# Side-chain substitutions in a minibinder for a BolA family regulator

The target was a bacterial BolA family transcriptional regulator.

Target sequence: MSLQEERIIQIRRRLTEVFCPESLTVLDESDHHIDHVNTTKGEKGHFFVCIVAKAFENKNLVDCHRMVYSALCDFMKSDIHALRIQAKSS

Starting minibinder sequence: SETEEERKRRLMREFKEEVKAILRKLRARVKERDDKEDVEFVIGKLKNAAEVRDKDFLREFIELVDAIADLMSKKDAEAIKARLRKMIGALD

In silico complex, binder last:
């Protein structure tokens, strides 16, 4: 299991725990960038999150992004270099 | 060329710093705590993306700027978005 695969598992676990989503997709997007990020050696990665949950009901775009970032706060320090988010209510 | 890549990298850095400067001035002027937290989040997202060269990320960032545009003048909002669009154009 690669470092990125383990990171995806942990990110999915955290988002499921916090949001109890109806739908959750977490993708590794590190292949979309040709910069000096090297995920095979423990470098931070690029991720995309698509999440559908009741928690996003009546939240504006900044709120939704902040909520996801807050849930992943410790991952942002060690594992996530860049995070793209699509967050929708049920 | 090597010179062209250096120019693009320099322009990306300059545009990013200009956007941060406008947002930091906005942060200093905003009084409402929830609004200040929104501005601070947008600033933080830009800082964390310093080395990301992804057009889709920058387009998402423009949407976040739009979401807080009511907190700033139309002139400042358009200035930020213009710089972000130039950053996207520099990623050819």
């Amino acid at each position: 299991m690669s470092l990125q695969e383990e990171r995806i598992i942990q990110i999915r676990r955290r988002l499921t725990e916090v949001f109890c989503p109806e739908s959750l997709t977490v993708l590794d997007e590190s292949d979309h960038h040709i910069d000096h990020v090297n995920t095979t050696k423990g470098e931070k990665g690029h991720f995309f999150v698509c999440i559908v949950a009741k928690a996003f009901e009546n939240k504006n775009l900044v709120d939704c992004h902040r909520m996801v970032y807050s849930a992943l706060c410790d991952f942002m320090k060690s594992d996530i270099h860049a995070l793209r988010i699509q967050a929708k209510s049920s | 060329s090597e010179t062209e890549e250096e120019r693009k990298r320099r322009l990306m850095r300059e545009f990013k710093e200009e956007v941060k400067a406008i947002l930091r001035k906005l942060r200093a002027r905003v009084k409402e705590r929830d609004d200040k937290e929104d501005v601070e989040f947008v600033i933080g997202k830009l800082k964390n993306a310093a080395e990301v060269r992804d057009k889709d990320f920058l387009r998402e960032f423009i949407e976040l700027v739009d979401a807080i545009a009511d907190l700033m003048s139309k002139k400042d909002a358009e200035a930020i978005k213009a710089r972000l669009r130039k950053m996207i154009g520099a990623l050819d």

Every structure and binding outcome here is a computed prediction, with no experimental measurement behind it.

## The binder's second and third helices

Step 1 made the substitution Glu60→Thr in the starting design, the first template. In a word, predicted binding was worse, and by a wide margin. From the binder's third helix, Glu60 had rested against target His65 and Arg84 and hydrogen-bonded to the backbone of target Ile85. With threonine there, the binder could not be placed reliably. The shorter, branched side chain probably could not reach that backbone, and Glu60 stayed.

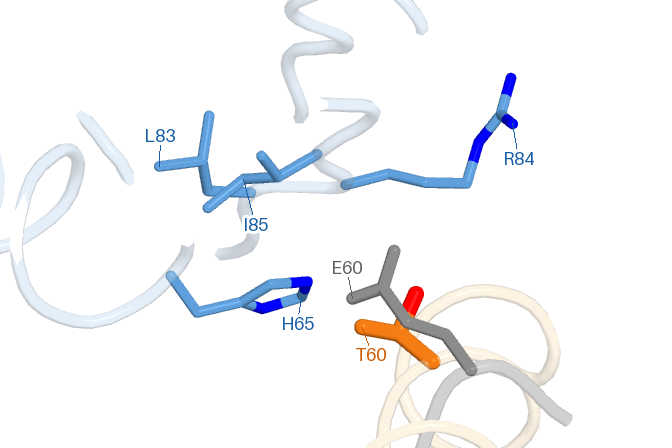
Glu60→Thr, with the old side chain in gray, the new one in orange, and target His65, Leu83, Arg84 and Ile85 in blue. Each close-up shows one of several predicted models, with close polar atoms joined by dashes; only those that persist from model to model count as bonds in the text.

Step 2, Asp38→Trp/Phe41→Met/Glu63→Asn, probably impaired binding severely, according to the prediction. On the binder's second helix, Asp38 had formed a salt bridge with target Arg66, while Phe41 lay against target Val62, His65, Arg66 and Tyr69. Binder Glu63 had only grazed target Leu61. The variant gave no dependable complex and was dropped. Losing the salt bridge or the aromatic ring could have been costly, but the substitutions could not be judged separately.

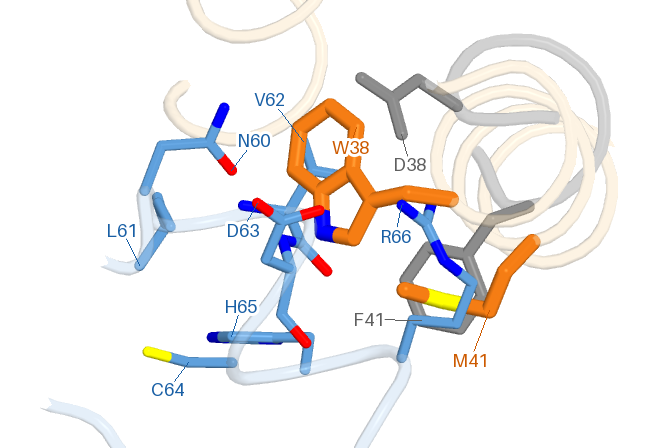
Asp38→Trp/Phe41→Met, laid onto the template's pose near target Val62, Asp63, His65 and Arg66.

After step 3, Phe57→Tyr, predicted binding was improved. In the binder's third helix, Phe57 had leaned on target Arg84. Tyrosine kept that contact and also reached target Ala82, and the backbone of binder Arg53 gained a hydrogen bond to target His33. Keeping the ring while extending it with a hydroxyl seemed to fill this site more fully. Tyr57 entered the template.

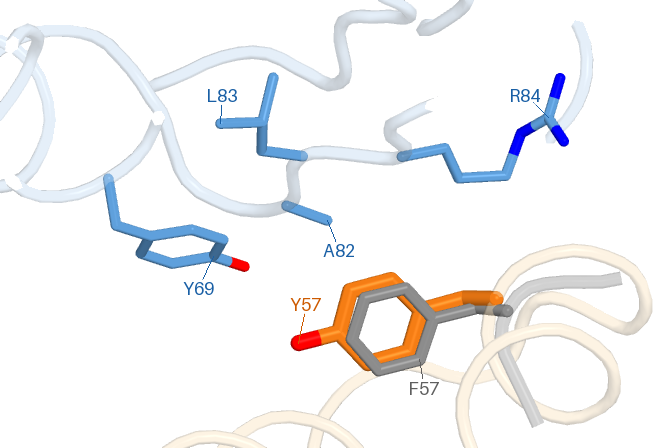
Phe57→Tyr beside target Tyr69, Ala82, Leu83 and Arg84.

The variant in step 4, Phe41→Ile, was predicted to be strongly affinity-lowering. Isoleucine still touched target Arg66 and Tyr69 but no longer Val62 or His65. Binder Glu37 also lost a backbone hydrogen bond to target Arg66, and binder Ala67 left target Leu61. A new salt bridge from binder Asp54 to target Arg84 did not compensate. A compact, branched side chain apparently could not cover the surface that the flat ring had, so Phe41 remained.

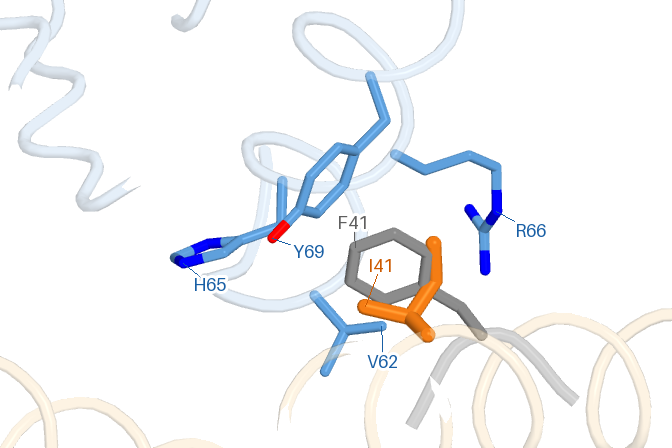
Phe41→Ile among target Val62, His65, Arg66 and Tyr69.

## The connecting loop and the helices on either side

Introducing Asp54→Asn in step 5 was expected to leave binding about the same. In the binder's loop, Asp54 had touched target His33 while sitting near the like charge of target Glu29. Neutral asparagine removed that pairing, kept the contact and added a hydrogen bond to His33, but binder Arg53 lost its backbone bond to the same histidine. The gains and the loss may have cancelled, and the template was unchanged.

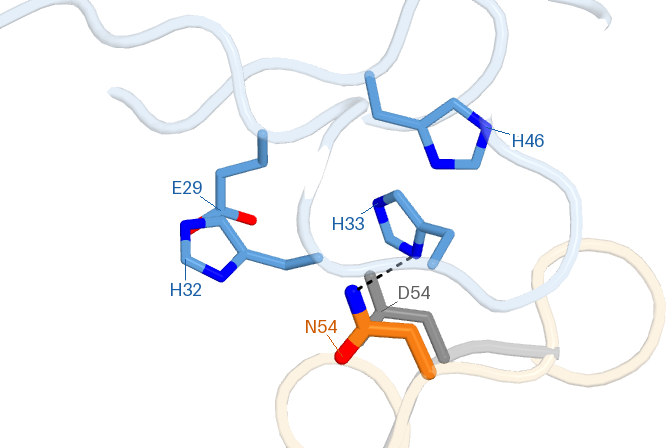
Asp54→Asn with target Glu29, His32, His33 and His46.

Step 6 was Phe41→Lys, and the short verdict on predicted binding was much worse. No trustworthy bound arrangement emerged. Lysine removed the ring that had spanned target Val62, His65, Arg66 and Tyr69, and it would have brought a positive charge close to that arginine. Either effect could have hurt, and the substitution was discarded.

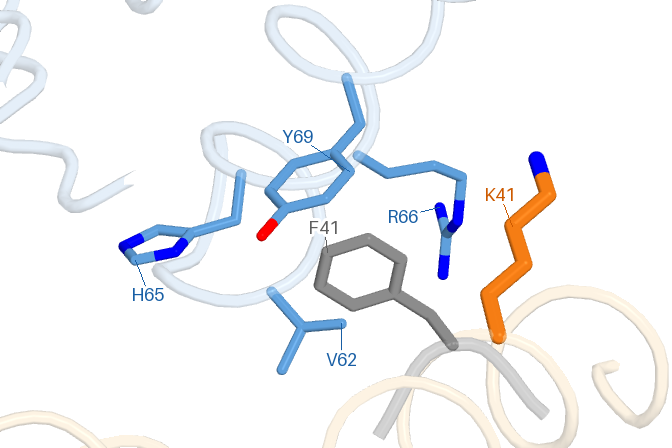
Phe41→Lys, superimposed on the template's pose, with target Val62, His65, Arg66 and Tyr69.

Step 7, Phe41→Thr/Val52→Leu/Asp56→Lys, probably weakened binding a great deal, as modelled. Of the target residues under the old ring, threonine reached only Val62. Binder Leu52 kept valine's contact with target Ala82 and added target His46. Binder Lys56 still lay against target Arg84, but now as a like charge. Elsewhere, binder Glu37 and Arg53 lost their backbone hydrogen bonds to the target, while binder Glu60 gained a bond to target His65. Reduced packing and charge repulsion were both plausible causes, and none of the substitutions was kept.

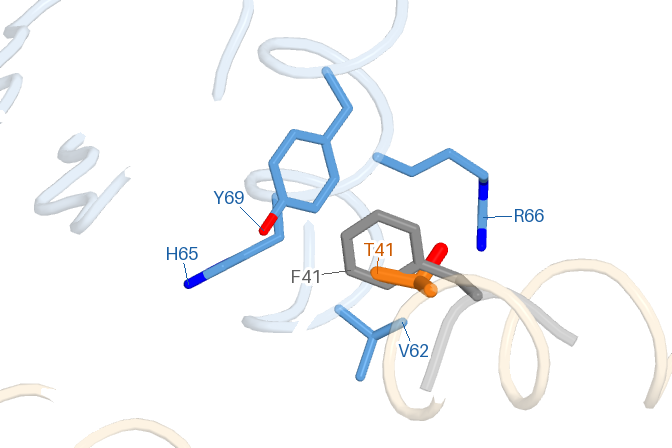
Phe41→Thr facing target Val62, His65, Arg66 and Tyr69.

After step 8, Tyr57→Lys, computed binding was sharply reduced. Tyrosine had covered target Ala82 and Arg84, whereas the lysine variant found no convincing position on the target. An aromatic ring can lie favorably along an arginine, while another positive charge tends to repel it. That difference would explain why phenylalanine and tyrosine both served here. The template retained Tyr57.

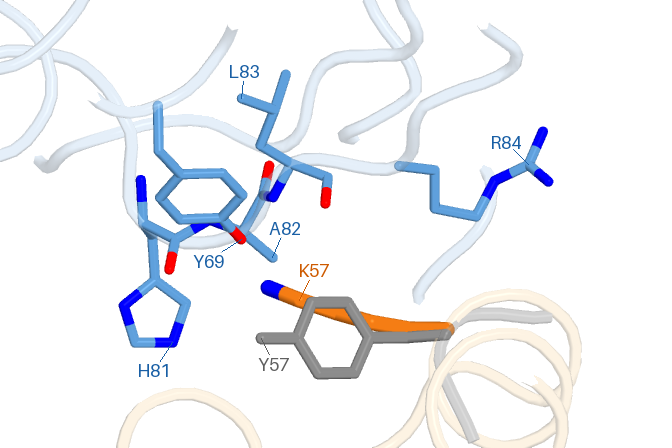
Tyr57→Lys, overlaid on the template's pose near target Ala82, Leu83 and Arg84.

The step 9 variant, Asp54→Tyr, was classed by the prediction as strongly affinity-lowering. Tyrosine escaped the like-charge pairing with target Glu29, but it lay against target His32 and His46 instead of His33. Binder Arg53 lost its backbone hydrogen bond too, although that had happened without a net penalty in step 5. Since asparagine had been tolerated, the bulk of the ring was the likelier problem. Asp54 stayed.

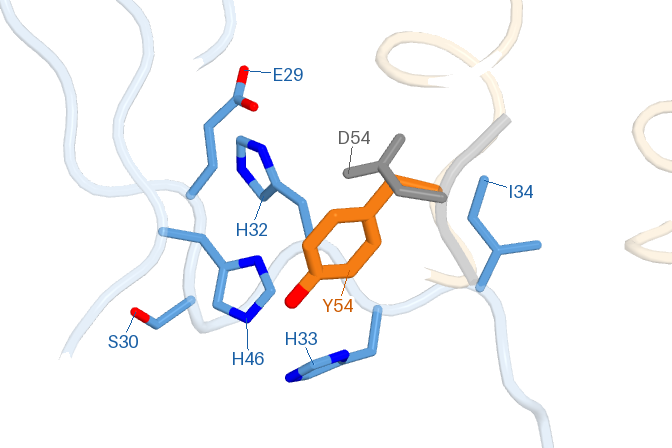
Asp54→Tyr near target Glu29, His32, His33 and His46.

Introducing Arg53→Tyr in step 10 was expected to lower binding greatly. This arginine in the binder's loop had made a salt bridge with target Asp35 as well as its backbone bond to target His33. Tyrosine merely brushed the histidine, and the backbone bond from binder Glu37 to target Arg66 also disappeared. The loss of charge pairing offered a reasonable explanation, and arginine was retained.

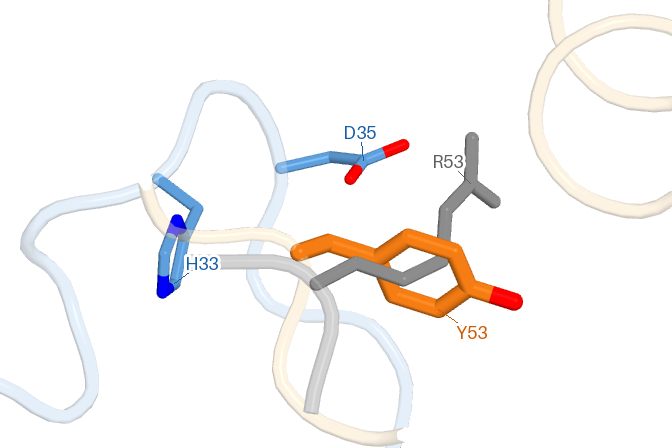
Arg53→Tyr with target His33 and Asp35.

Step 11 combined Phe41→Trp/Tyr57→Gln/Leu64→Val. Put briefly, predicted binding was far worse. Binder Leu64 had nestled against target Leu61, Val62 and His65, and valine shortened that hydrophobic reach. At the same time, the binder's ring at position 41 grew and its ring beside target Arg84 vanished. The modelled complex was too uncertain to interpret, so this rejected variant did not show whether tryptophan alone would fit.

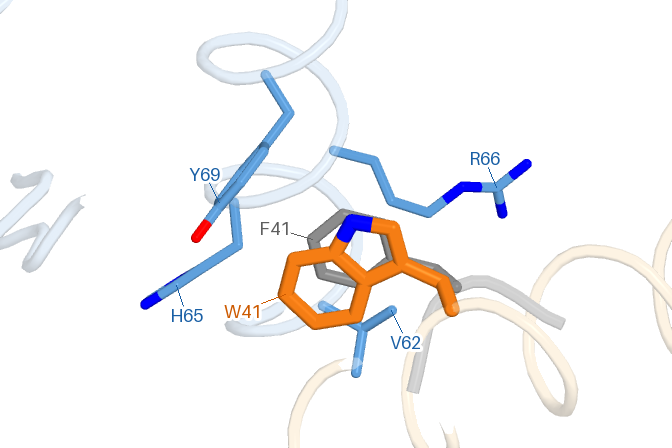
Phe41→Trp beside target Val62, His65, Arg66 and Tyr69.

## The first helix, away from the contact surface

Step 12, Leu11→Ile, probably improved binding, going by the prediction. Neither side chain made a lasting contact with the target from the binder's first helix. Elsewhere, binder Asp54 was no longer close to the like charge of target Glu29, but binder Arg53 lost its backbone bond to target His33 and binder Ala67 lost its contact with target Leu61. These mixed changes did not clearly explain the gain. Ile11 joined Tyr57 in the template.

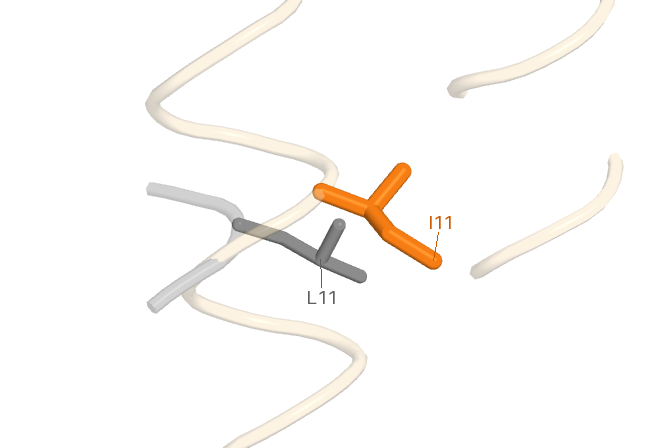
Leu11→Ile, with no target residue near enough to be drawn.

## The second helix along target Arg66 and Tyr69

After step 13, Lys16→Arg/Lys45→Arg/Asn48→Met, modelled binding was greatly reduced. Binder position 16 had no steady partner on the target before or after. In the template, binder Lys45 lay against target Tyr69 and hydrogen-bonded both to it and to the backbone of target Leu83. Arginine kept only the interactions with Tyr69. Binder Asn48 had skimmed target Tyr69, His81, Ala82 and Leu83, but methionine here settled on none of them. Among other shifts, binder Phe41 gave up target Val62 and binder Val42 picked it up. The whole set was dropped.

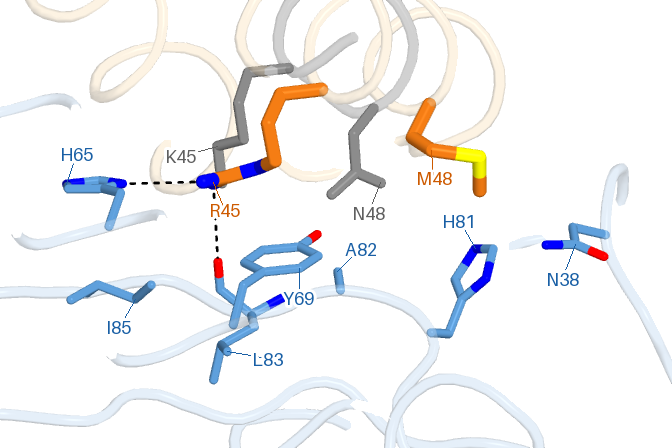
Lys45→Arg/Asn48→Met near target His65, Tyr69, His81, Ala82 and Leu83.

The variant in step 14, Lys45→Arg alone, was computed to be affinity-lowering. Arginine again held on to target Tyr69 and lost the backbone of target Leu83. New contacts elsewhere, including a hydrogen bond from binder Asp54 to target His46, did not make up for it. Because the charge was unchanged, geometry seemed to matter: lysine's small amino group may have fitted between its partners better than arginine's broad guanidinium. The penalty was smaller than in step 13, suggesting that arginine explained only part of that result. Lys45 stayed.

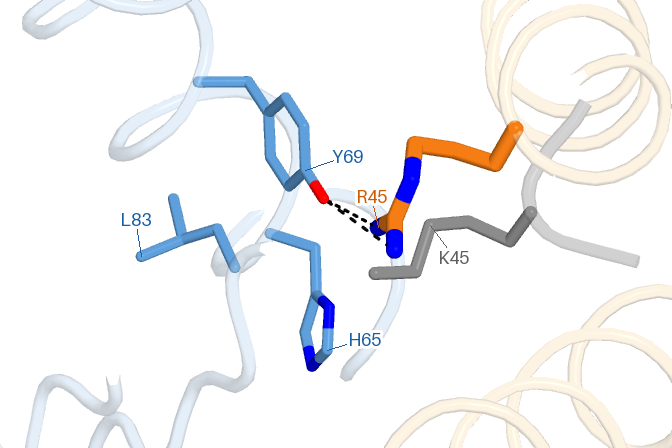
Lys45→Arg with target His65, Tyr69 and Leu83.

Introducing Asp38→Ser/Asn48→Met/Glu78→Asp in step 15 was expected to raise binding. Binder Asp38 had touched target Val62 and paired with target Arg66, but it had also sat near the negative charge of target Asp63. Serine offered an uncharged hydrogen bond to Arg66. Binder Asp34 now formed a salt bridge with that arginine, and in turn came close to target Asp63.

With Lys45 present, binder Met48 settled against target Tyr69, Ala82 and Leu83, a largely nonpolar patch suited to a flexible hydrophobic side chain. Binder position 78, in the fourth helix, stayed out of steady contact, and binder Phe41 slipped off target Val62. The methionine's packing may have helped, but no variant isolated it, and step 13 suggested that it depended on its neighbors. All three substitutions entered the template.

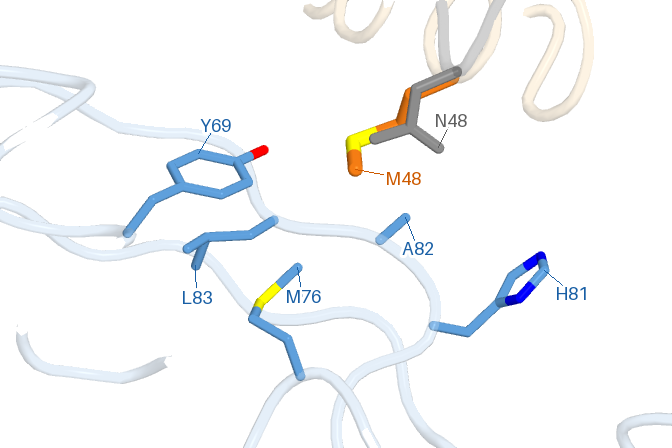
Asn48→Met among target Tyr69, Met76, His81, Ala82 and Leu83.

Step 16 was Val19→Ile/Asp34→Asn/Glu40→Gln, and one word for its predicted effect was neutral. Binder positions 19 and 40 had no persistent target contacts in either form. At binder position 34, asparagine replaced the salt bridge to target Arg66 with a hydrogen bond and removed the like charge near target Asp63. Weaker attraction may have balanced the relief from repulsion, and the template stayed as it was.

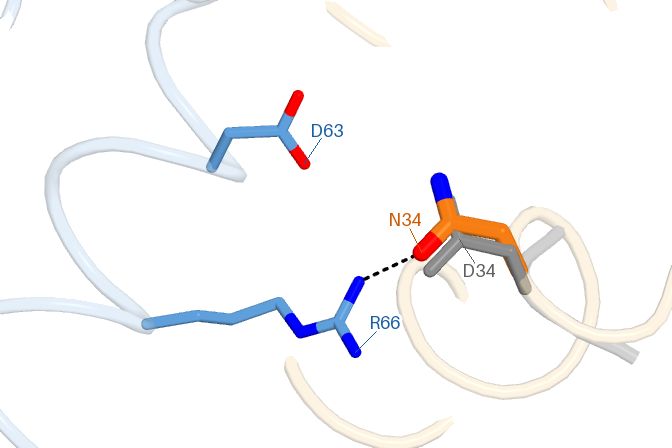
Asp34→Asn with target Asp63 and Arg66.

Step 17, Phe41→Asp, probably impaired binding severely, by the computed estimate. In this template the binder's ring lay across target His65, Arg66 and Tyr69, and with aspartate no credible complex formed. A negative charge might have seemed a good partner for the arginine, but a small carboxylate offers little packing surface and is costly to remove from water. As with isoleucine and lysine, the result pointed to a need for the ring, and Phe41 was kept.

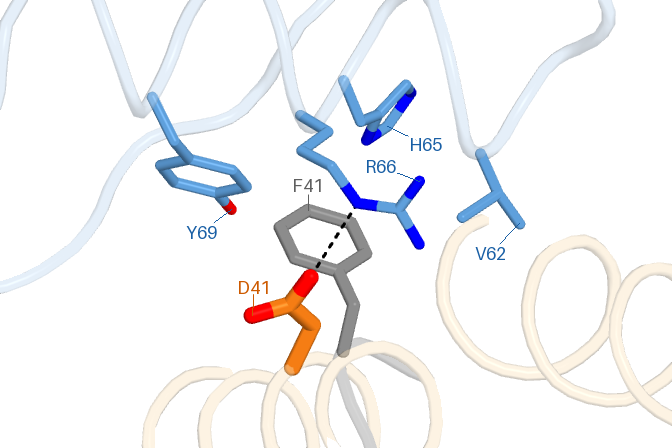
Phe41→Asp facing target Val62, His65, Arg66 and Tyr69.

## The whole interface

The best design overall was the template from step 15, carrying Leu11→Ile/Asp38→Ser/Asn48→Met/Phe57→Tyr/Glu78→Asp. It was predicted to bind far better than the starting design, and its interface was modelled with confidence.

Final sequence: SETEEERKRRIMREFKEEVKAILRKLRARVKERDDKESVEFVIGKLKMAAEVRDKDYLREFIELVDAIADLMSKKDADAIKARLRKMIGALD

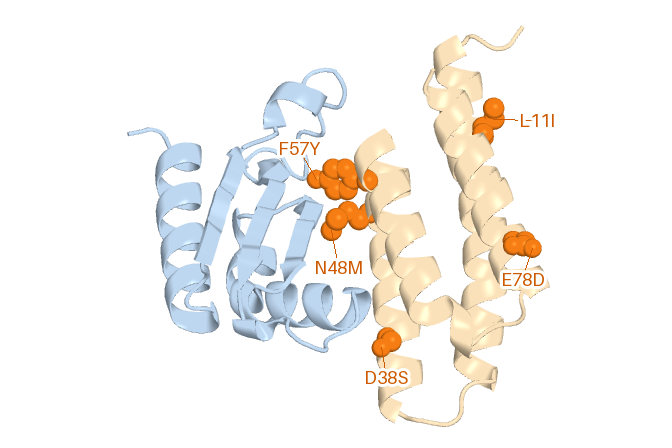
The whole final complex, with the target in pale blue, the binder in pale orange and the side chains that differ from the start as orange spheres.

The predictions favored a binder anchored by aromatic rings: Phe41 across target His65, Arg66 and Tyr69, and Tyr57 against target Ala82, Leu83 and Arg84. They also favored long polar side chains that reached the target's backbone, with binder Lys45 bonding to target Leu83 and binder Glu60 to target Ile85. In the binder's loop, they preferred arginine to tyrosine at position 53, and a small polar residue to a ring at 54.

Hydrophobic packing from binder Met48, Leu64 and Ile68 accompanied the best result, as did binder Asp34, Glu37 and Ser38 around target Arg66, although none of these was tested alone. Binder Ile11 helped for reasons the contacts left unclear.

The changes to avoid in the binder, on these predictions, were removing the ring at 41 or 57, shortening Glu60, exchanging Lys45 for arginine, adding bulk at 54, and placing lysine against target Arg66 or Arg84.